Substitutions in a minibinder designed against GrdX

The target was the GrdX protein from Synergistales, possibly a single domain of it: MKVISNNPLVIEKMENTFFVEGTPLDVLLEVRKHLGSGDRLVSMPLPANQRLFMNPYRSIVVDEHSAGLSMKSMQLLENAIERFRMQAFNRSSDAEKDFALMDLEQVLTVLKAM

The starting design was a minibinder of 66 residues: SLEEFLEDLSDETRRKAERLYRTFLKIFRRILRRYMDVDDEEFEELKEEFADNFIDNFELIREFSQ

This is the structural model for those sequences.
């Protein structure tokens, strides 16, 4: 298991992470590279609804030791990339620390489901 | 639907999924209410989207465990 993330709290609190400097779209583009190497998604790359695109933090869980390319993972990721390219992204909130904490809690929920 | 999804799980897995879903909703409700001006009425309208996202995440995790 590997967590690909732009969230400093995720990087600080968790093991086996890959830090991405930038936006949620930058995280998804890095995930695409890892899927091209044979990784598969363990968490959904698209947020649950339109309101959540405003969160400046995105963390994606992948499995490093999958055999071969996962077409399902690639399709889910490409759809998410398309959706994020269409979003106007505004990072002017003093709430960034709270968004980072909430992103961390979402990752922990996925890992606990394992 | 979430109810149909949960029916197909063993008792142990269903209880785990229900606990995780409640945590999942609590996290999203907190974010949307506090920072995005989503009131309780709007949140109720969004619940189906959260349920769908949760199911999709849970199914990806189960595939990994297979």
């Amino acid at each position: 298991m590997k967590v690909i993330s732009n969230n400093p709290l995720v990087i600080e609190k968790m093991e086996n992470t890959f830090f991405v400097e930038g936006t949620p779209l930058d995280v998804l583009l890095e995930v695409r590279k890892h899927l091209g190497s044979g990784d598969r998604l363990v968490s959904m790359p698209l947020p649950a609804n339109q309101r959540l695109f405003m969160n400046p933090y995105r963390s994606i869980v992948v499995d490093e030791h999958s055999a071969g390319l996962s077409m399902k993972s690639m399709q889910l990721l490409e759809n998410a990339i398309e959706r994020f390219r269409m979003q106007a992204f505004n990072r002017s909130s003093d709430a960034e620390k709270d968004f980072a904490l909430m992103d961390l809690e979402q990752v922990l929920t996925v890992l606990k489901a394992m | 639907s979430l109810e149909e999804f949960l029916e197909d799980l063993s008792d142990e897995t269903r209880r785990k999924a229900e606990r995780l879903y409640r945590t999942f909703l609590k996290i999203f409700r907190r974010i949307l209410r506090r920072y995005m001006d989503v009131d309780d009425e709007e949140f109720e309208e969004l619940k189906e989207e959260f349920a769908d996202n949760f199911i999709d995440n849970f199914e990806l995790i189960r595939e990994f465990s297979q």

The site combined target helix residues, including R51, L52, D98, F99, M102, E105 and A113, with loop residues such as V42 to M44 and L46 to N49. The binder met it mainly through helices 2 and 3 and the loop between them. All structures and binding outcomes below came from prediction, and none was measured. Each mutant was compared with the parent sequence, meaning the best design up to that point.

1. The model suggested that F28Y with N53M left affinity lower than before. In the parent sequence, binder F28 in helix 2 lay against target L52 and Q106, while binder N53 in helix 3 hydrogen-bonded to the backbone of target L46. Methionine cannot readily replace that bond, which offered one explanation, but the mutant had no reliable pose and the two effects could not be separated.

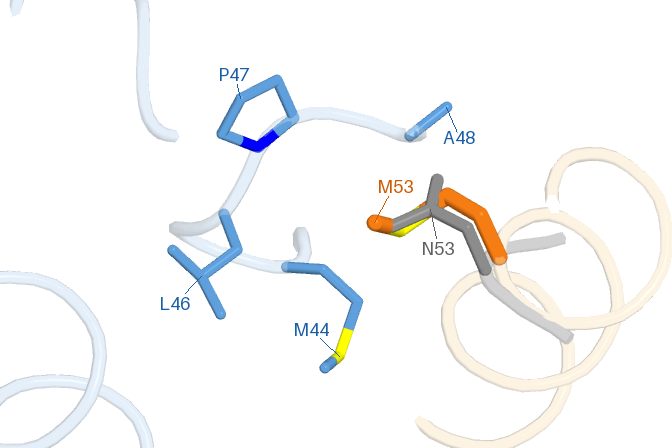
N53M near target M44, L46, P47 and A48, with the old side chain gray, the new one orange and target residues blue, as in all close-ups. Throughout, dashed lines are the polar contacts of just the one model drawn; only those that persist from model to model count as bonds in the text.

2. For M36D with D56A, the predicted verdict was a loss. Binder M36, in the loop, had rested on target R51, M54 and F99 and made a backbone hydrogen bond to R51. Aspartate kept no stable contact, probably being too short and polar for this largely hydrophobic patch, despite the nearby arginine. Binder A56 still touched target M44, but binder Y35 lost its bond to target D98.

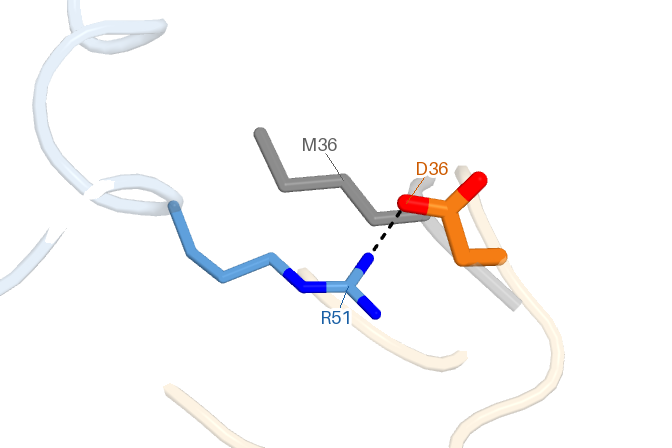
M36D beside target R51, with the old binder overlaid on the new pose.

3. The D56L and L60Q mutant was predicted to underperform the parent sequence by a wide margin. In helix 3, binder D56 had touched target M44, and binder L60 had nestled among target V42, S43, M44 and L76. No dependable pose emerged. Placing a polar amide among those mostly nonpolar side chains was a plausible cause, although D56L may have contributed.

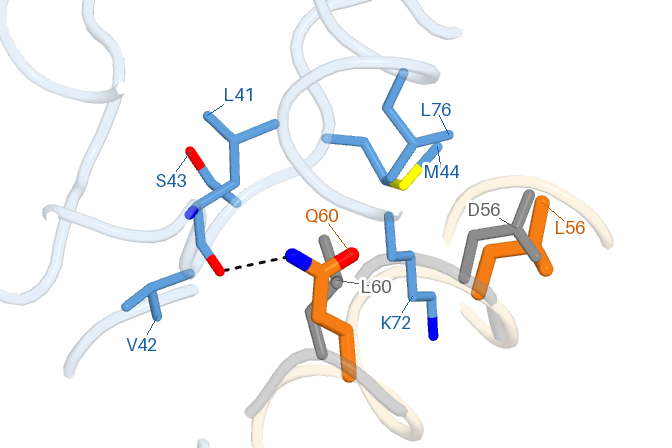
L60Q and D56L with target L41 to M44, K72 and L76.

4. For predicted binding, M36Q with L60N was strongly detrimental. Amides replaced two hydrophobic binder side chains, one facing target M54 and F99 and the other target V42, M44 and L76. The complex could not be modelled with confidence, perhaps because both patches had lost their nonpolar partners.

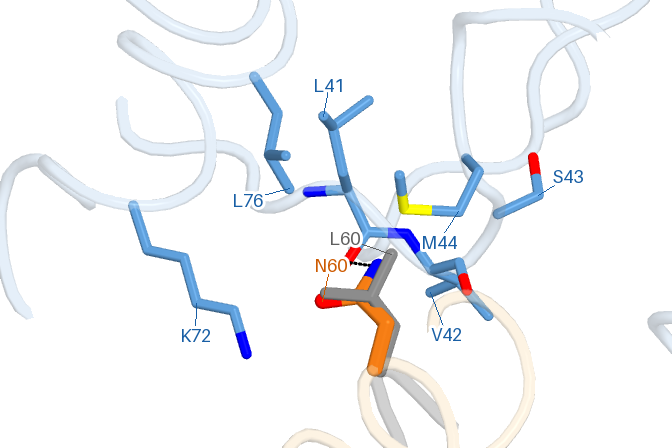
L60N with target L41 to M44, K72 and L76.

5. The computed call on I31F with F64H was better. In helix 2, binder F31 retained the isoleucine's contacts with target F99 and M102 and also reached D98. In helix 3, binder H64 gave up target V42, kept M1, D63 and M114, and added a hydrogen bond to D63. A broader hydrophobic face and a polar ring beside an acid could each have helped. Both substitutions were carried forward.

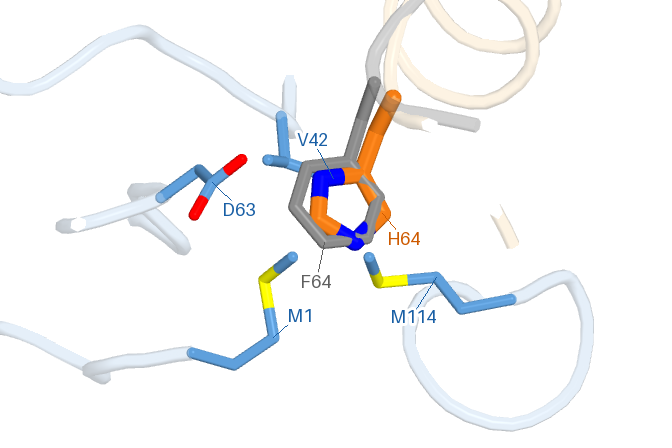
F64H with target M1, V42, D63 and M114.

6. The F31I and L60H mutant performed far worse than the parent sequence in the prediction. It lacked a credible pose. Isoleucine at binder position 31 had supported one in the starting design, so suspicion fell mainly on histidine at 60. Like glutamine and asparagine, it brought polar atoms to the place where leucine had met target V42, M44 and L76.

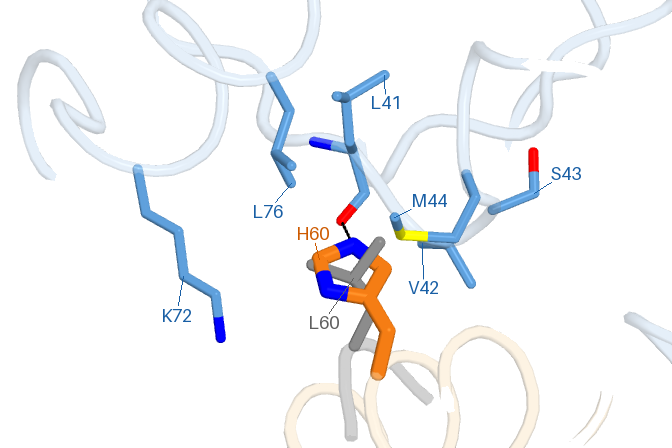
L60H with target L41 to M44, K72 and L76.

7. According to the model, R30I with F31V lowered affinity. Binder R30, in helix 2, had formed a salt bridge with target E105, whereas isoleucine found no lasting partner. Binder V31 still met target F99 and M102 but no longer reached D98. Either the missing charge or the smaller hydrophobic surface could have accounted for the result.

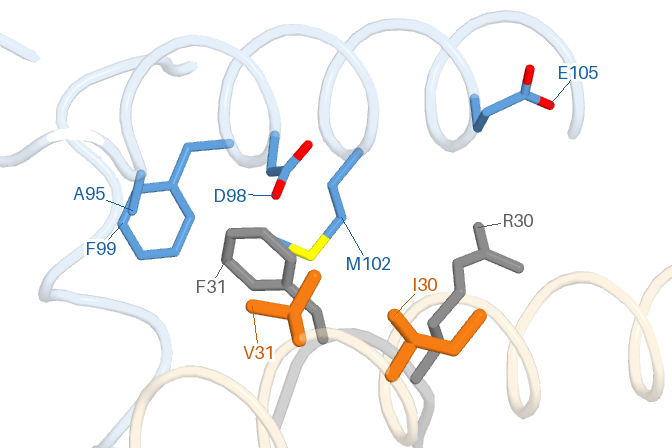
F31V and R30I with target A95, D98, F99, M102 and E105.

8. For L20R with F50G, the predicted verdict was a large loss. Binder L20 in helix 2 had lain against target A113, and binder F50 in helix 3 against target A48 and N49. The mutant could not be placed reliably. Arginine brought a positive charge near target K112, while glycine removed an aromatic side chain and tends to destabilize helices, so either might have been responsible.

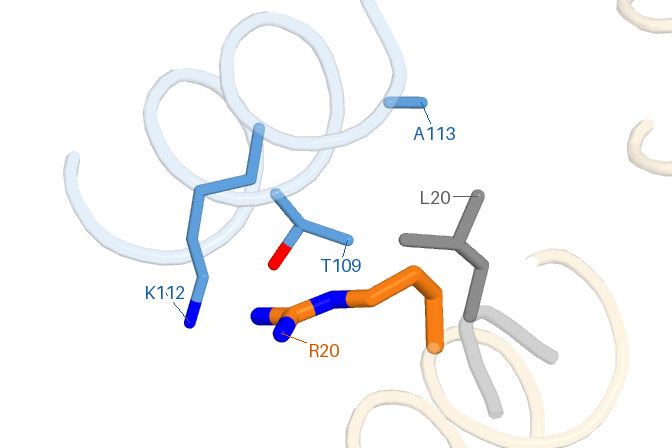
L20R near target T109, K112 and A113, with the mutant overlaid on the earlier design's pose.

9. The F24L and N57Q mutant was predicted to outperform the parent sequence. Binder L24, in helix 2, touched target T109 as phenylalanine had. In helix 3, binder Q57 preserved the asparagine's hydrogen bond to the backbone of target M44 and added one to that of V42. The longer amide appeared well suited to this loop, although its effect was not isolated. Both substitutions were retained.

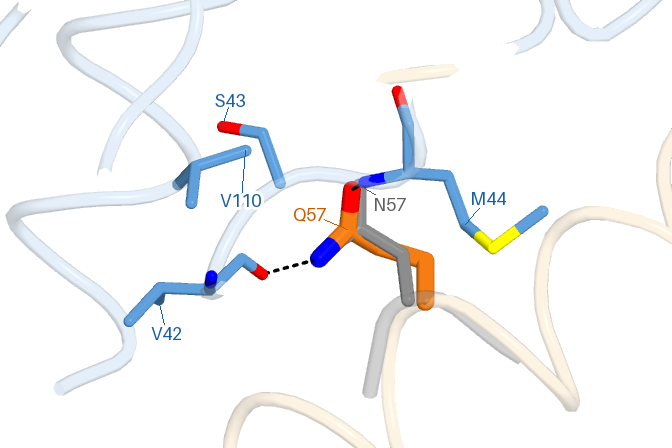
N57Q with target V42, S43, M44 and V110.

10. As far as modelled binding went, I27K with Y35N was beneficial. Both lay in helix 2. Binder K27 kept the contact with target E105 and added a salt bridge, while binder N35 lost the tyrosine's contact with target F99 but still hydrogen-bonded to D98. Binder K16 also gained bonds to the backbone of target K112 and A113. Polar partners seemed to suit this acidic stretch, and both substitutions entered the parent sequence.

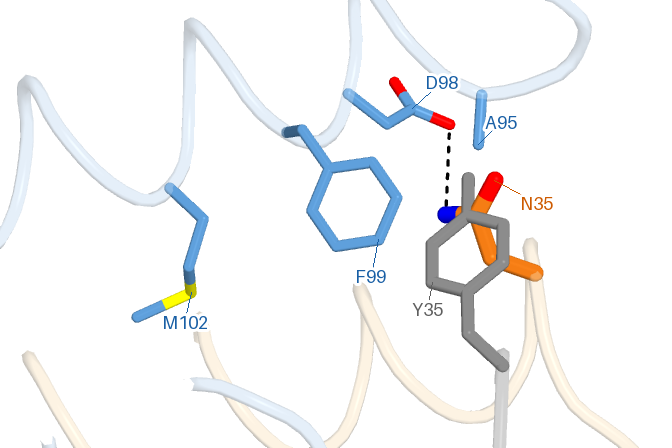
Y35N with target A95, D98, F99 and M102.

11. The computed call on K27H with L32Y was much worse. In helix 2, binder H27 exchanged the salt bridge for hydrogen bonds to target E105 and T109. Binder Y32 stayed on target R51, reached L52 and bonded to N49. Meanwhile, binder K16 lost its hold on target K112 and A113. The new bonds apparently did not compensate for the lost charge pair or a shift in the helix, though the contacts did not fully explain so large a decline.

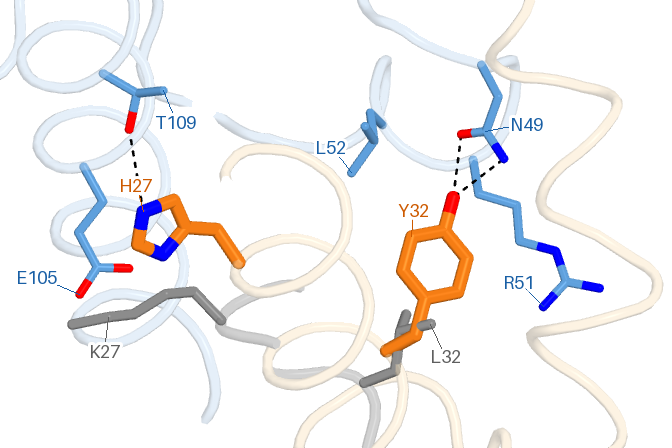
K27H and L32Y with target N49, R51, L52, E105 and T109.

12. The L46M and F58L mutant was modelled as roughly on a par with the parent sequence. In helix 3, binder M46 still touched target N49 but lost the backbone bond to it and the contact with R51. Binder L58 only grazed target A113. Gains elsewhere, including binder F31 against target L52, may have offset these losses. Neither substitution was kept.

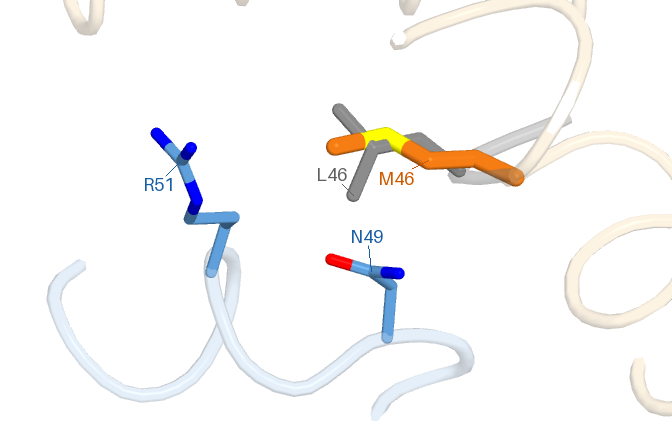
L46M with target N49 and R51.

13. The model suggested that F28Y with M36F left affinity about where it was. Binder Y28 kept its contacts with target L52 and M102 and added a hydrogen bond to N49, although binder L46 lost its own bond to that residue. Binder F36 covered target R51, M54 and F99, as methionine had. Both replacements seemed conservative enough to be tolerated together, but the parent sequence was unchanged.

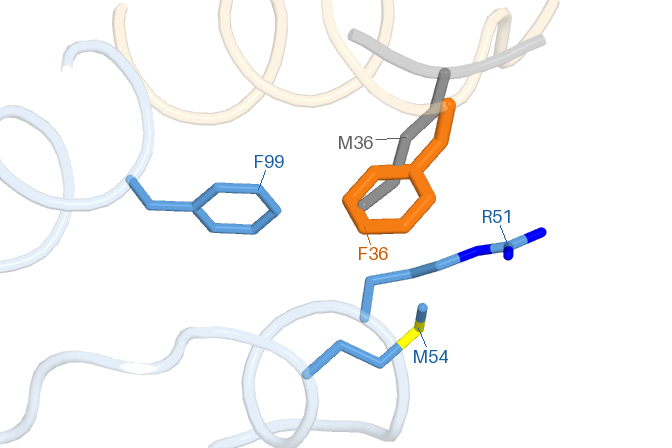
M36F with target R51, M54 and F99.

14. For F28Y with D56P, the predicted verdict was a loss. Binder Y28 touched target A48, L52 and M102, this time without bonding to N49. Binder P56 still met target M44, but binder K16 lost its contacts with target K112 and A113. Since tyrosine had been tolerated in the preceding mutant, distortion of helix 3 by proline was the likelier cause.

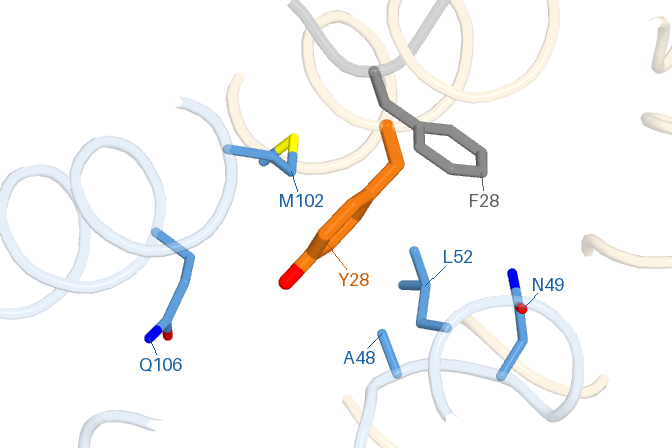
F28Y with target A48, N49, L52, M102 and Q106.

15. The M36F and E59S mutant was predicted to surpass the parent sequence. Binder F36 again occupied the methionine's place on target R51, M54 and F99, and neither residue at binder position 59, in helix 3, made a persistent target contact. Nearby, binder F31 gained target L52 and binder R34 settled against target D98. The contacts did not clearly explain the gain, and M36F had brought none when paired with F28Y. Both substitutions were carried forward.

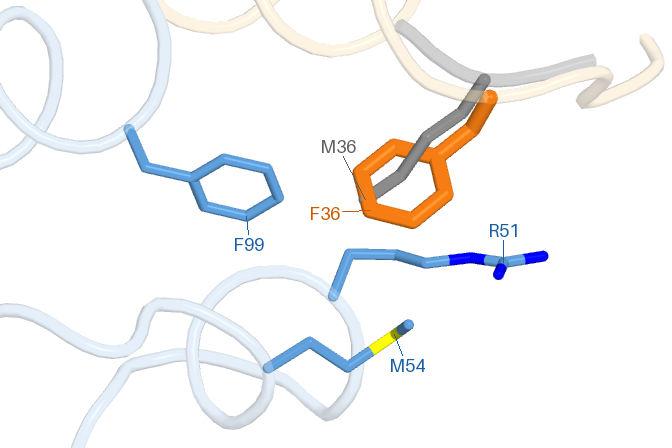
M36F against target R51, M54 and F99.

16. In terms of predicted binding, R34Y with F50Y was detrimental. Binder R34, in helix 2, had formed a salt bridge with target D98, which tyrosine scarcely reached. Binder Y50 kept target L52, added A48 and hydrogen-bonded to N49, while binder L46 lost its contacts with N49. The lost charge pair may have outweighed the additions.

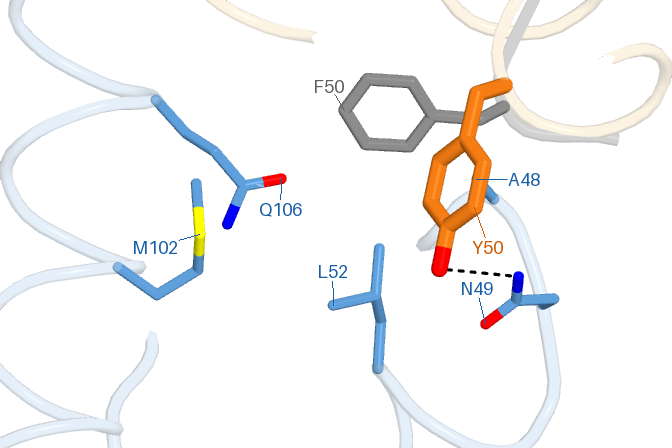
F50Y with target A48, N49, L52, M102 and Q106.

The best design overall was mutant 15, which had a confidently modelled interface and was predicted to bind far better than the starting design. It carried F24L, I27K, I31F, Y35N, M36F, N57Q, E59S and F64H: SLEEFLEDLSDETRRKAERLYRTLLKKFRRFLRRNFDVDDEEFEELKEEFADNFIDQFSLIREHSQ

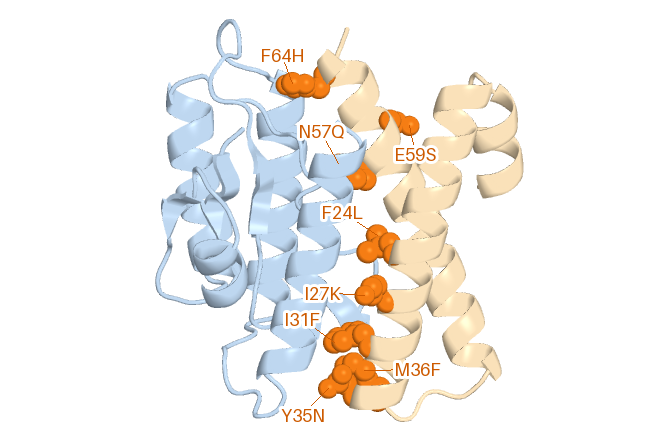
The final complex, with the target pale blue, the binder pale orange and side chains that differ from the start as orange spheres.

Taken together, the predictions favored hydrophobic cover for two regions of the target. Binder F28, F31 and a large nonpolar residue at 36 covered target L52, M54, F99 and M102, while binder L60 and I61 lay against target V42, M44, L76, V110 and M114. Around these, the favored designs placed binder K27 and R34 opposite target E105 and D98, with binder N35 and H64 hydrogen-bonding to target D98 and D63. Binder K16, N53 and Q57 bonded to the target backbone.

The clearest thing to avoid was a polar residue at binder position 60, since all three such mutants fared far worse in the model. The predictions also disfavored mutants with aspartate or glutamine at 36, arginine at 20, glycine or proline in helix 3, or no positive charge at 27, 30 or 34. Extra hydrogen bonds alone did not ensure a predicted gain. Because every mutant carried two substitutions, these preferences for individual positions remained inferences.